Researcher: This site mixes positively charged side chains with nonpolar ones across helices, strands and a loop, so a binder has to cover greasy patches without stranding the polar groups beside them. The target is a winged helix-turn-helix domain-containing protein from Pseudomonadota, and the binder is a 70-residue minibinder.

Target sequence: MSANEKAPSPAKVQRPNQIEQANDTKTPSKKKRVLTALIDGQSFNRFEAERQLSDHVLNSTVADLQRLGITIARQLETVPGYRGLPTKVARYWISPEHRERAQLVLGRLR

Starting binder: DDEARRREEKLSRLFDQFMVLRVLIVTRPLSDADRAELVRLAFAVAAAEEVPEFERRLNVLERAFRRIVQ

Structure prediction before any mutation:
């Protein structure tokens, strides 16, 4: 069984094109921000999405995208936690074979 | 669709439950023995690689925490 949880790039190498997210008053919806980044080949856990995409509810955002017909992969990962106790999160990405459909859905989002 | 939302929301609740328990284990006034037991269980939860195993181990931790805090 392969542990290739993310075929895309390492999480720290890329910032999304949405650097203006720091101010948030002019950003696209969280669904659009998340979907755009996933289509670009990035993967995220909830802490990265909070920090980089201003999405504080990544699991719900992913579920919403899945309801729209997008296949989004998920894998459990362990991350450093509070005072030496690690925690668990899900990491999400869109595999290359599912990006064309994701792009069509993105074009329909307001 | 609704199935996907229920699945992801349940998983999100399990992650949140684990995060809260970890903070409580570290911050509540517990005996050294009780804290050590809960810390061991928390590491077992963190080591789970699949959702069913994660949920089972988290339930064990939660029950131990409730027993100790009662």
């Amino acid at each position: 069984m392969s542990a290739n949880e993310k075929a895309p790039s390492p999480a720290k190498v890329q910032r999304p094109n949405q650097i203006e997210q720091a101010n948030d008053t002019k950003t696209p919806s969280k669904k659009k921000r998340v979907l755009t980044a996933l289509i670009d080949g990035q993967s995220f856990n909830r802490f990265e999405a909070e920090r980089q995409l201003s999405d504080h509810v990544l699991n719900s955002t992913v579920a919403d995208l899945q309801r729209l017909g997008i296949t989004i992969a998920r894998q459990l990962e362990t991350v450093p936690g509070y005072r030496g106790l690690p925690t668990k999160v899900a990491r999400y990405w869109i595999s290359p074979e599912h990006r064309e459909r994701a792009q069509l859905v993105l074009g329909r989002l307001r | 669709d609704d199935e996907a939302r229920r699945r992801e929301e349940k998983l999100s609740r399990l992650f949140d439950q684990f995060m809260v328990l970890r903070v409580l284990i570290v911050t509540r006034p517990l005996s050294d023995a009780d804290r050590a037991e809960l810390v061991r269980l928390a590491f077992a939860v963190a080591a789970a690689e699949e959702v069913p195993e994660f949920e089972r181990r988290l339930n064990v931790l939660e029950r131990a925490f409730r027993r100790i805090v009662q």

Modeller: All the structures and outcomes here are computed rather than measured, and real binding may differ. Each variant is compared with the reference, meaning the best design so far.

Researcher: Do R to N at position 5, S to P at position 12 and F to D at position 54 give the binder better affinity?

Modeller: No, predicted affinity is far poorer. In the reference, binder R5 forms a salt bridge with target D64, S12 rests against target N59, and F54 against target K88. The variant has no reliable placement. Proline may disrupt the first helix, but the three effects cannot be separated.

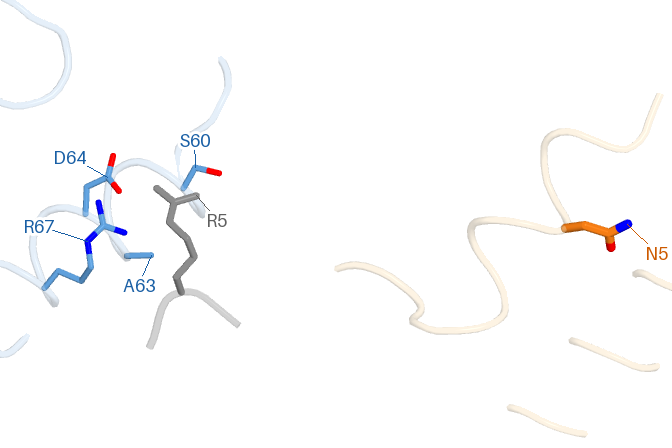
R to N at position 5, overlaid on the reference pose, with the old side chain gray, the new one orange and target S60, A63, D64 and R67 blue. These views use one predicted model apiece and draw its polar contacts as dashes; a bond that most other predictions lack is treated as absent in the text.

Researcher: Does E to Q at position 8 count as a gain of binding?

Modeller: No, it is a large predicted loss. Binder E8 forms a salt bridge with target R74, hydrogen-bonds to target Y92 and touches target A63. With the similarly sized but neutral glutamine, no convincing complex emerges. I infer that this particular design leans on the charge pair.

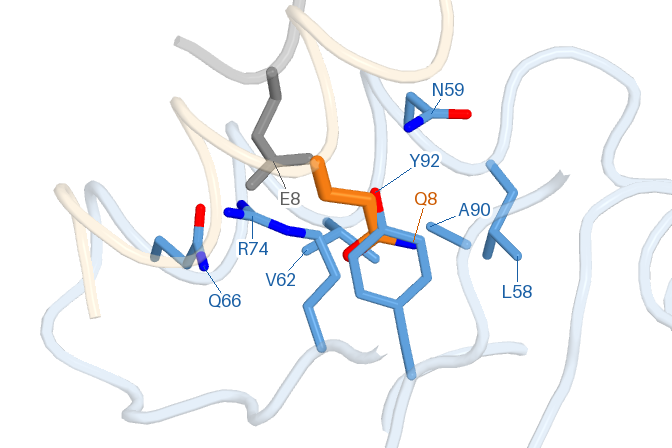
E to Q at position 8, overlaid on the reference pose near target Q66, R74 and Y92.

Researcher: What is your verdict on F to L at position 15?

Modeller: Neutral, with predicted binding about level, so the reference stays. Binder F15 lies across target L76, K88, V89 and A90. Leucine reaches only K88 and V89 of these, and binder V39 loses touch with target L85. A smaller nonpolar side chain seems adequate here.

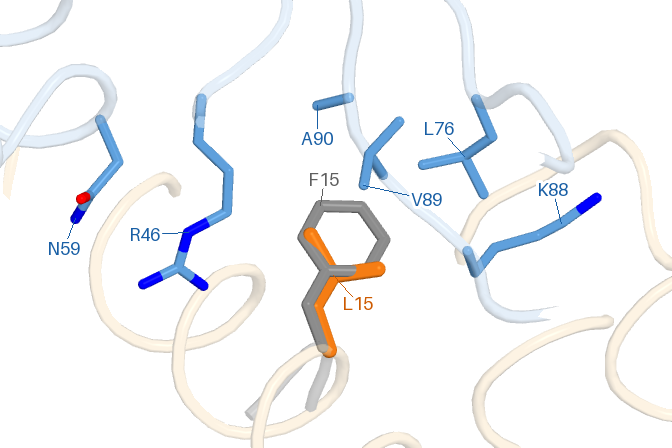
F to L at position 15, beside target L76, K88, V89 and A90.

Researcher: Summarise the effect of L to Q at position 11, V to Y at position 23 and V to T at position 26.

Modeller: Greatly reduced predicted binding. Binder L11 leans on target R74, V23 grazes target Y82, and V26 meets target Y82, R83 and L85. The variant's placement is uncertain, so added polarity and tyrosine's bulk both remain possible causes.

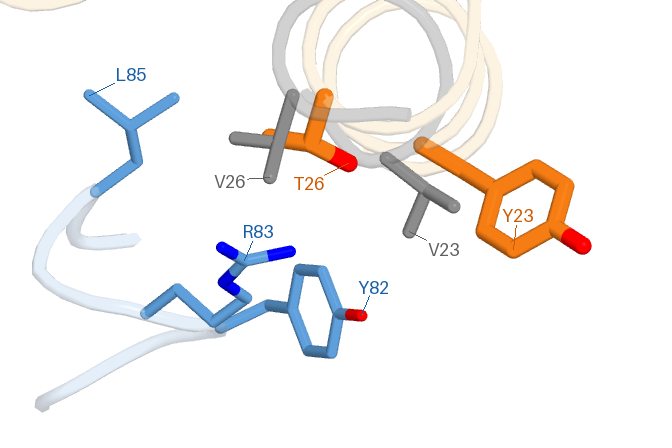
V to T at position 26 and V to Y at position 23, overlaid on the reference pose near target Y82, R83 and L85.

Researcher: A colleague asks how F to K at position 43 compares with the reference. Your opinion?

Modeller: It is expected to bind far more poorly. Binder F43, on the second helix, covers L85 and P86 in the target's loop, and the variant does not dock convincingly. A flexible, charged lysine is probably a poor substitute for a ring against those nonpolar residues.

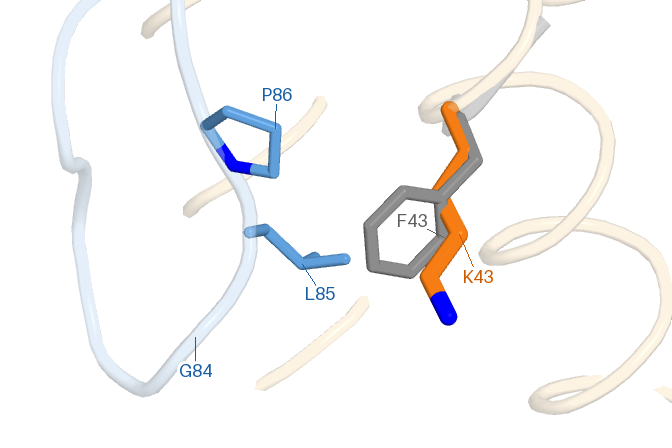
F to K at position 43, overlaid on the reference pose near target G84, L85 and P86.

Researcher: Do S to N at position 12, F to Q at position 18 and E to N at position 49 improve affinity?

Modeller: Yes, predicted affinity is better, and this becomes the reference. Binder Q18 keeps phenylalanine's contacts with target T87 and K88 and adds a hydrogen bond to the K88 backbone. Binder N12 touches target N59 as serine does, while N49 only brushes target L76 and K88. The new bond is a plausible cause, though this variant alone cannot assign credit.

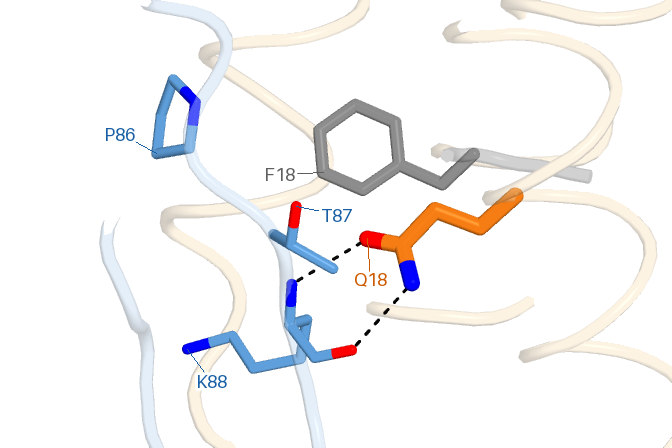
F to Q at position 18, beside target P86, T87 and K88.

Researcher: Is E to I at position 8 a gain-of-binding edit?

Modeller: No, modelled binding falls sharply. Isoleucine can form neither glutamate's salt bridge to target R74 nor its hydrogen bond to target Y92, and no dependable pose results. This spot appears to need a polar partner.

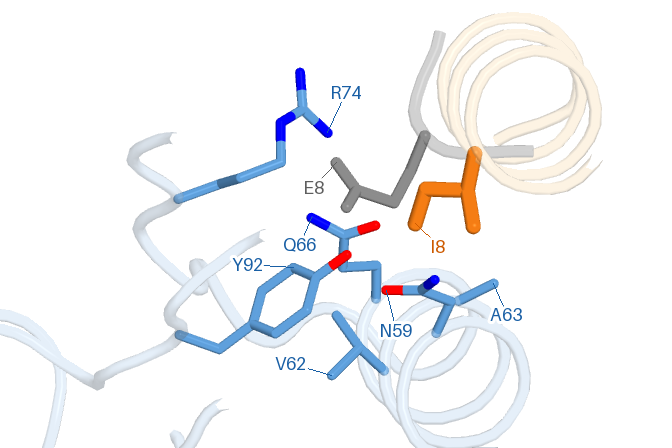
E to I at position 8, near target Q66, R74 and Y92.

Researcher: How do you judge Q to F at position 18?

Modeller: Strongly unfavourable for predicted binding. Restoring phenylalanine removes the amide that bonds to the backbone of target K88, and the complex becomes uncertain. Because binder N12 and N49 remain, this isolates Q18 as important in the current reference, probably through that bond.

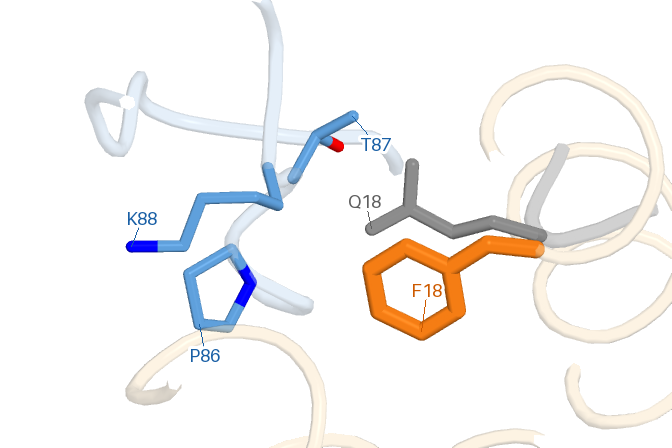
Q to F at position 18, overlaid on the reference pose near target P86, T87 and K88.

Researcher: Sum up F to M at position 15, Q to E at position 18 and A to G at position 48.

Modeller: Much weaker computed binding, with no trustworthy pose. In the reference, binder F15, Q18 and A48 all meet target K88, the last through a backbone hydrogen bond. Glutamate lacks glutamine's hydrogen-bond donor, and methionine and glycine add flexibility. Any of these could contribute.

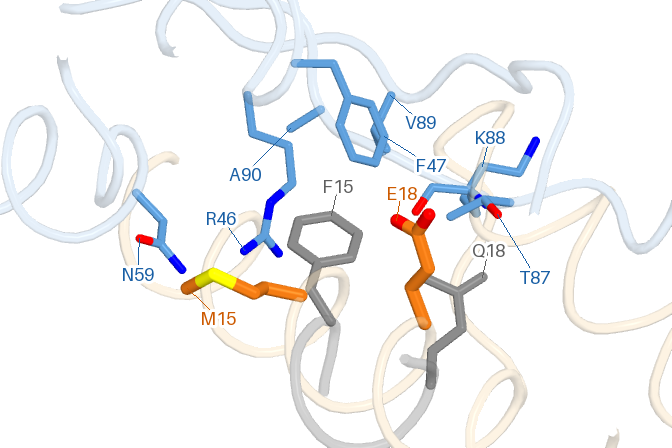
F to M at position 15 and Q to E at position 18, overlaid on the reference pose near target T87, K88, V89 and A90.

Researcher: What should I tell my colleague about E to K at position 50?

Modeller: It is predicted to bind more poorly. Either residue in this binder loop only skims target L76, and binder M19 gains a contact with target F47, so the contacts do not explain the drop. Extra positive charge near a basic surface might.

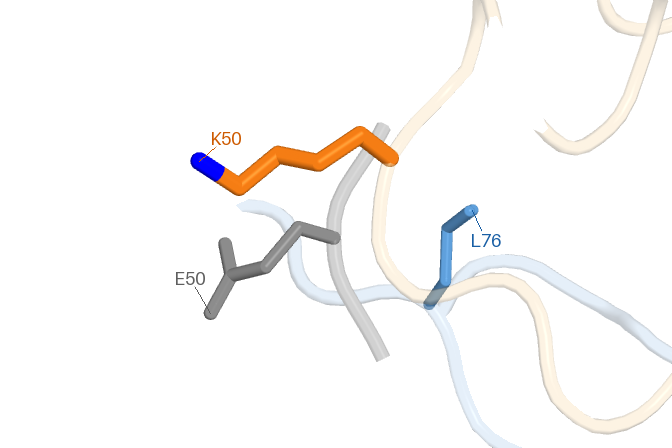
E to K at position 50, near target L76.

Researcher: Does D to N at position 16 give better affinity?

Modeller: No, predicted affinity is about equal, and the reference keeps aspartate. Binder D16 forms a salt bridge with target R46, whereas asparagine makes no lasting contact. That bridge apparently adds little, perhaps because pairing charges scarcely repays the cost of taking water away from them.

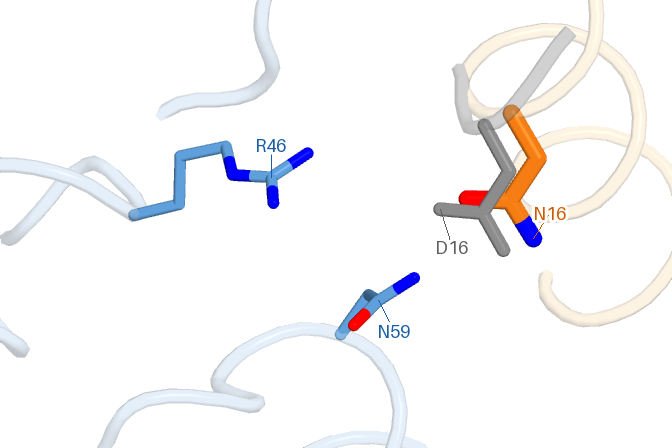
D to N at position 16, near target R46 and N59.

Researcher: Do R to W at position 5, E to Y at position 8 and D to Y at position 16 amount to a gain?

Modeller: No, a heavy predicted loss. Binder R5 lies against target R67, while E8 and D16 pair with target R74 and R46 respectively. The aromatic replacements cannot form those salt bridges and may crowd the interface, but without a credible pose the cause stays open.

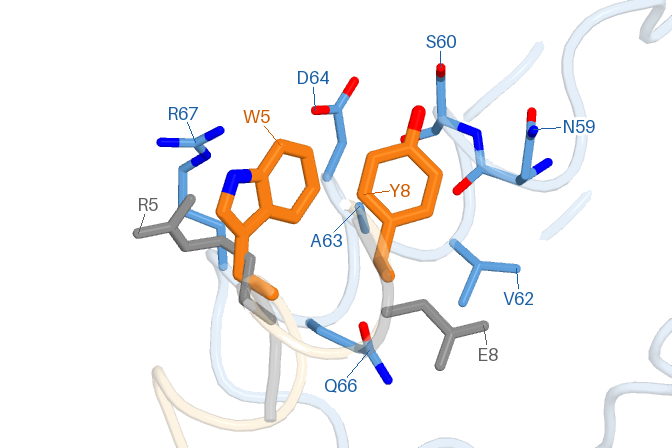
E to Y at position 8 and R to W at position 5, overlaid on the reference pose near target V62, A63, Q66 and R67.

Researcher: And the verdict on R to Q at position 5?

Modeller: Favourable. Predicted binding goes up, and the edit joins the reference. Binder R5 puts a positive charge next to target R67. Glutamine still lies against that residue and also meets target A63, so it likely relieves repulsion while fitting the target helix more closely.

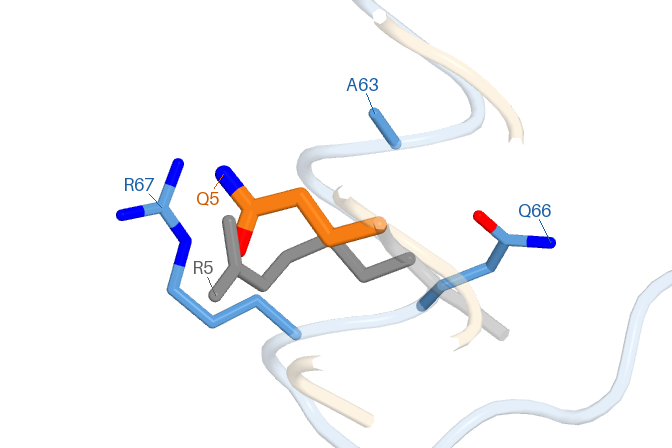
R to Q at position 5, beside target A63, Q66 and R67.

Researcher: What is the consequence of E to T at position 8?

Modeller: Enhanced predicted binding, making this the reference. Threonine gives up the salt bridge and the bond to target Y92, but hydrogen-bonds to target Q66 and R74 and touches target A63. In this background, neutral hydrogen bonds seem able to replace the charge pair.

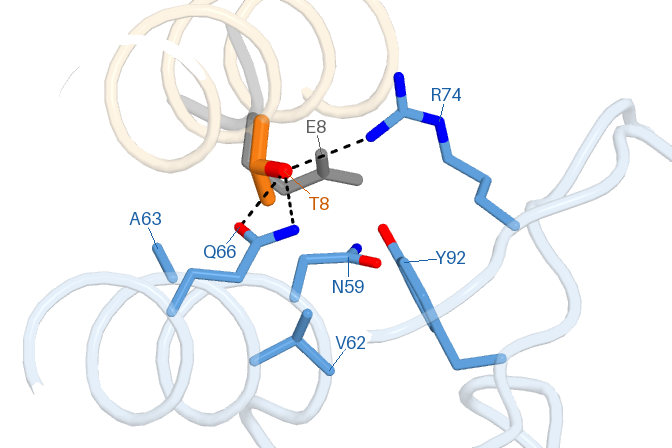
E to T at position 8, beside target A63, Q66, R74 and Y92.

Researcher: My colleague also raises T to Q at position 8. How does it compare?

Modeller: It is predicted to bind more strongly and is carried forward. The longer glutamine fits against target V62, A63, Q66 and Y92, and hydrogen-bonds to target R74 and Y92. The same residue fares very badly in the starting design, so its value depends on the intervening edits at binder positions 5, 12, 18 and 49. Which of them matters is unresolved.

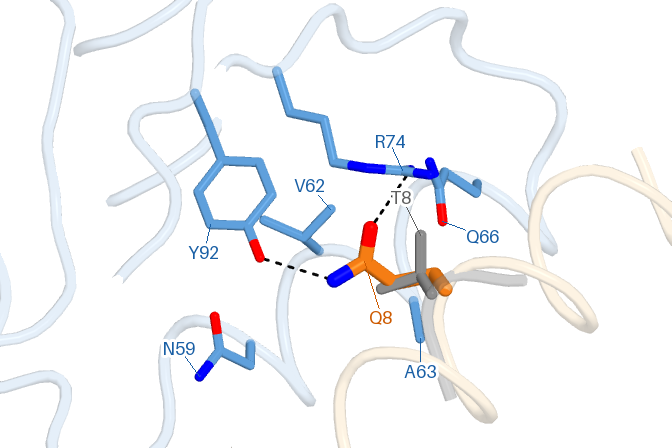
T to Q at position 8, among target V62, A63, Q66, R74 and Y92.

Researcher: Is affinity better with D to R at position 1, L to K at position 11 and Q to E at position 18?

Modeller: No, expected affinity is far poorer, and the docking is unreliable. Binder D1 hardly reaches target Q66, but lysine replaces a leucine lying against positive target R74, and glutamate replaces the amide bonded to the target K88 backbone. Repulsion and a lost hydrogen bond are both plausible.

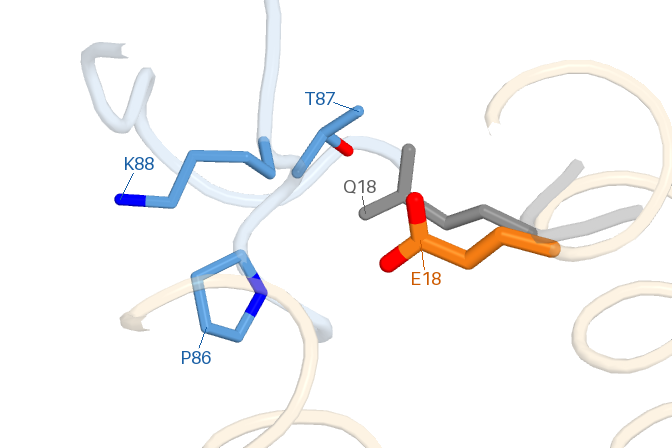
Q to E at position 18, overlaid on the reference pose near target P86, T87 and K88.

Researcher: Should D to S at position 1, F to L at position 15 and V to P at position 51 be considered a gain?

Modeller: No, predicted binding drops steeply, leaving no well-defined complex. Binder D1 is peripheral, F15 now meets target N59, L76, V89 and A90, and V51 also touches target L76. Proline may distort the third helix, though leucine's earlier tolerance need not hold in this background.

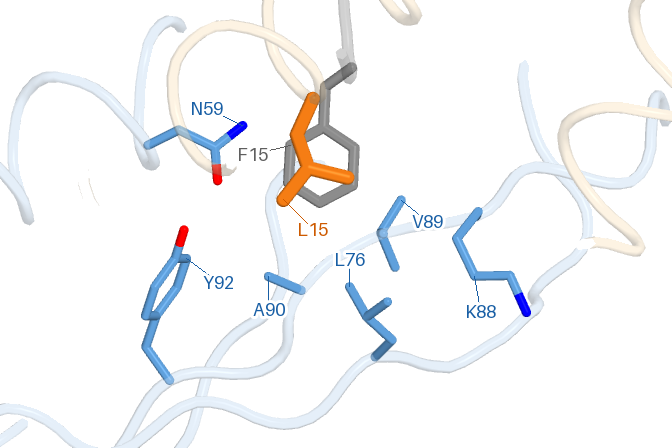
F to L at position 15, near target N59, L76, V89 and A90.

Researcher: What verdict does F to K at position 43 get against this reference?

Modeller: Very unfavourable, with modelled binding far lower. Binder F43 still covers target L85 and P86, and lysine again leaves the placement in doubt. The gains elsewhere apparently cannot make up for losing this nonpolar contact.

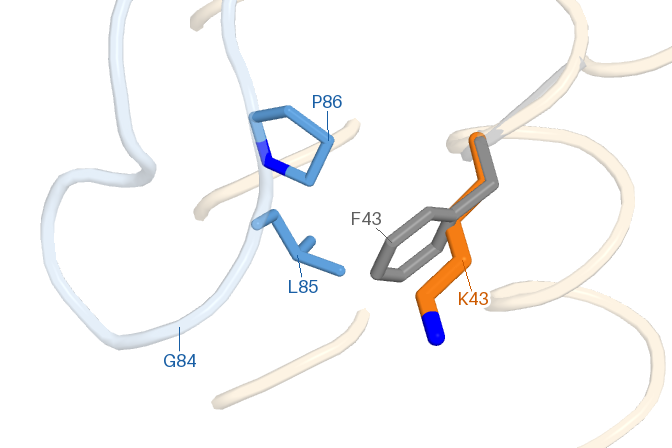
F to K at position 43, overlaid on the reference pose beside target G84, L85 and P86.

Researcher: Which design is best overall?

Modeller: The current reference, which differs from the start by Q5, Q8, N12, Q18 and N49. It is predicted to bind far better, and its interface is modelled with confidence.

Its sequence is: DDEAQRRQEKLNRLFDQQMVLRVLIVTRPLSDADRAELVRLAFAVAAANEVPEFERRLNVLERAFRRIVQ

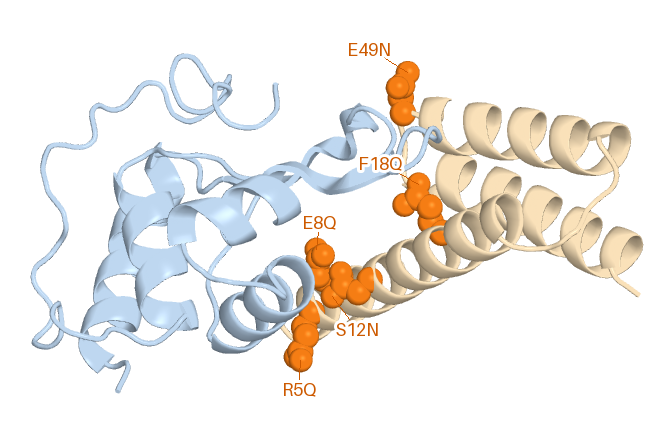
The final complex, with the target pale blue, the binder pale orange and the side chains that differ from the start as orange spheres.

Researcher: So what does this target want from a binder?

Modeller: The predictions favour neutral amides along the binder's first helix. Q5 sits by target R67, Q8 bonds to target R74 and Y92, N12 bonds to the target N59 backbone, and Q18 to the target K88 backbone. Single edits support the three glutamines, although Q8 succeeds only in the later background. The contributions of binder N12 and N49 are never isolated.

They also favour nonpolar cover for the target's loop and strands, most clearly binder F43 on target L85 and P86. Binder position 15 takes phenylalanine or, in the starting design, leucine. The final model retains packing by binder L11, V39, V51 and F54, hydrogen bonds from binder R22 to target Y82 and T87, and backbone bonds from binder A46 and A48 to target K88, none tested alone.

The predictions argue against positive charge at binder positions 5, 43 and 50, and against swapping the polar side chains at 8 and 18 for nonpolar ones. Prolines in the helices are also suspect, though they appear only alongside other edits.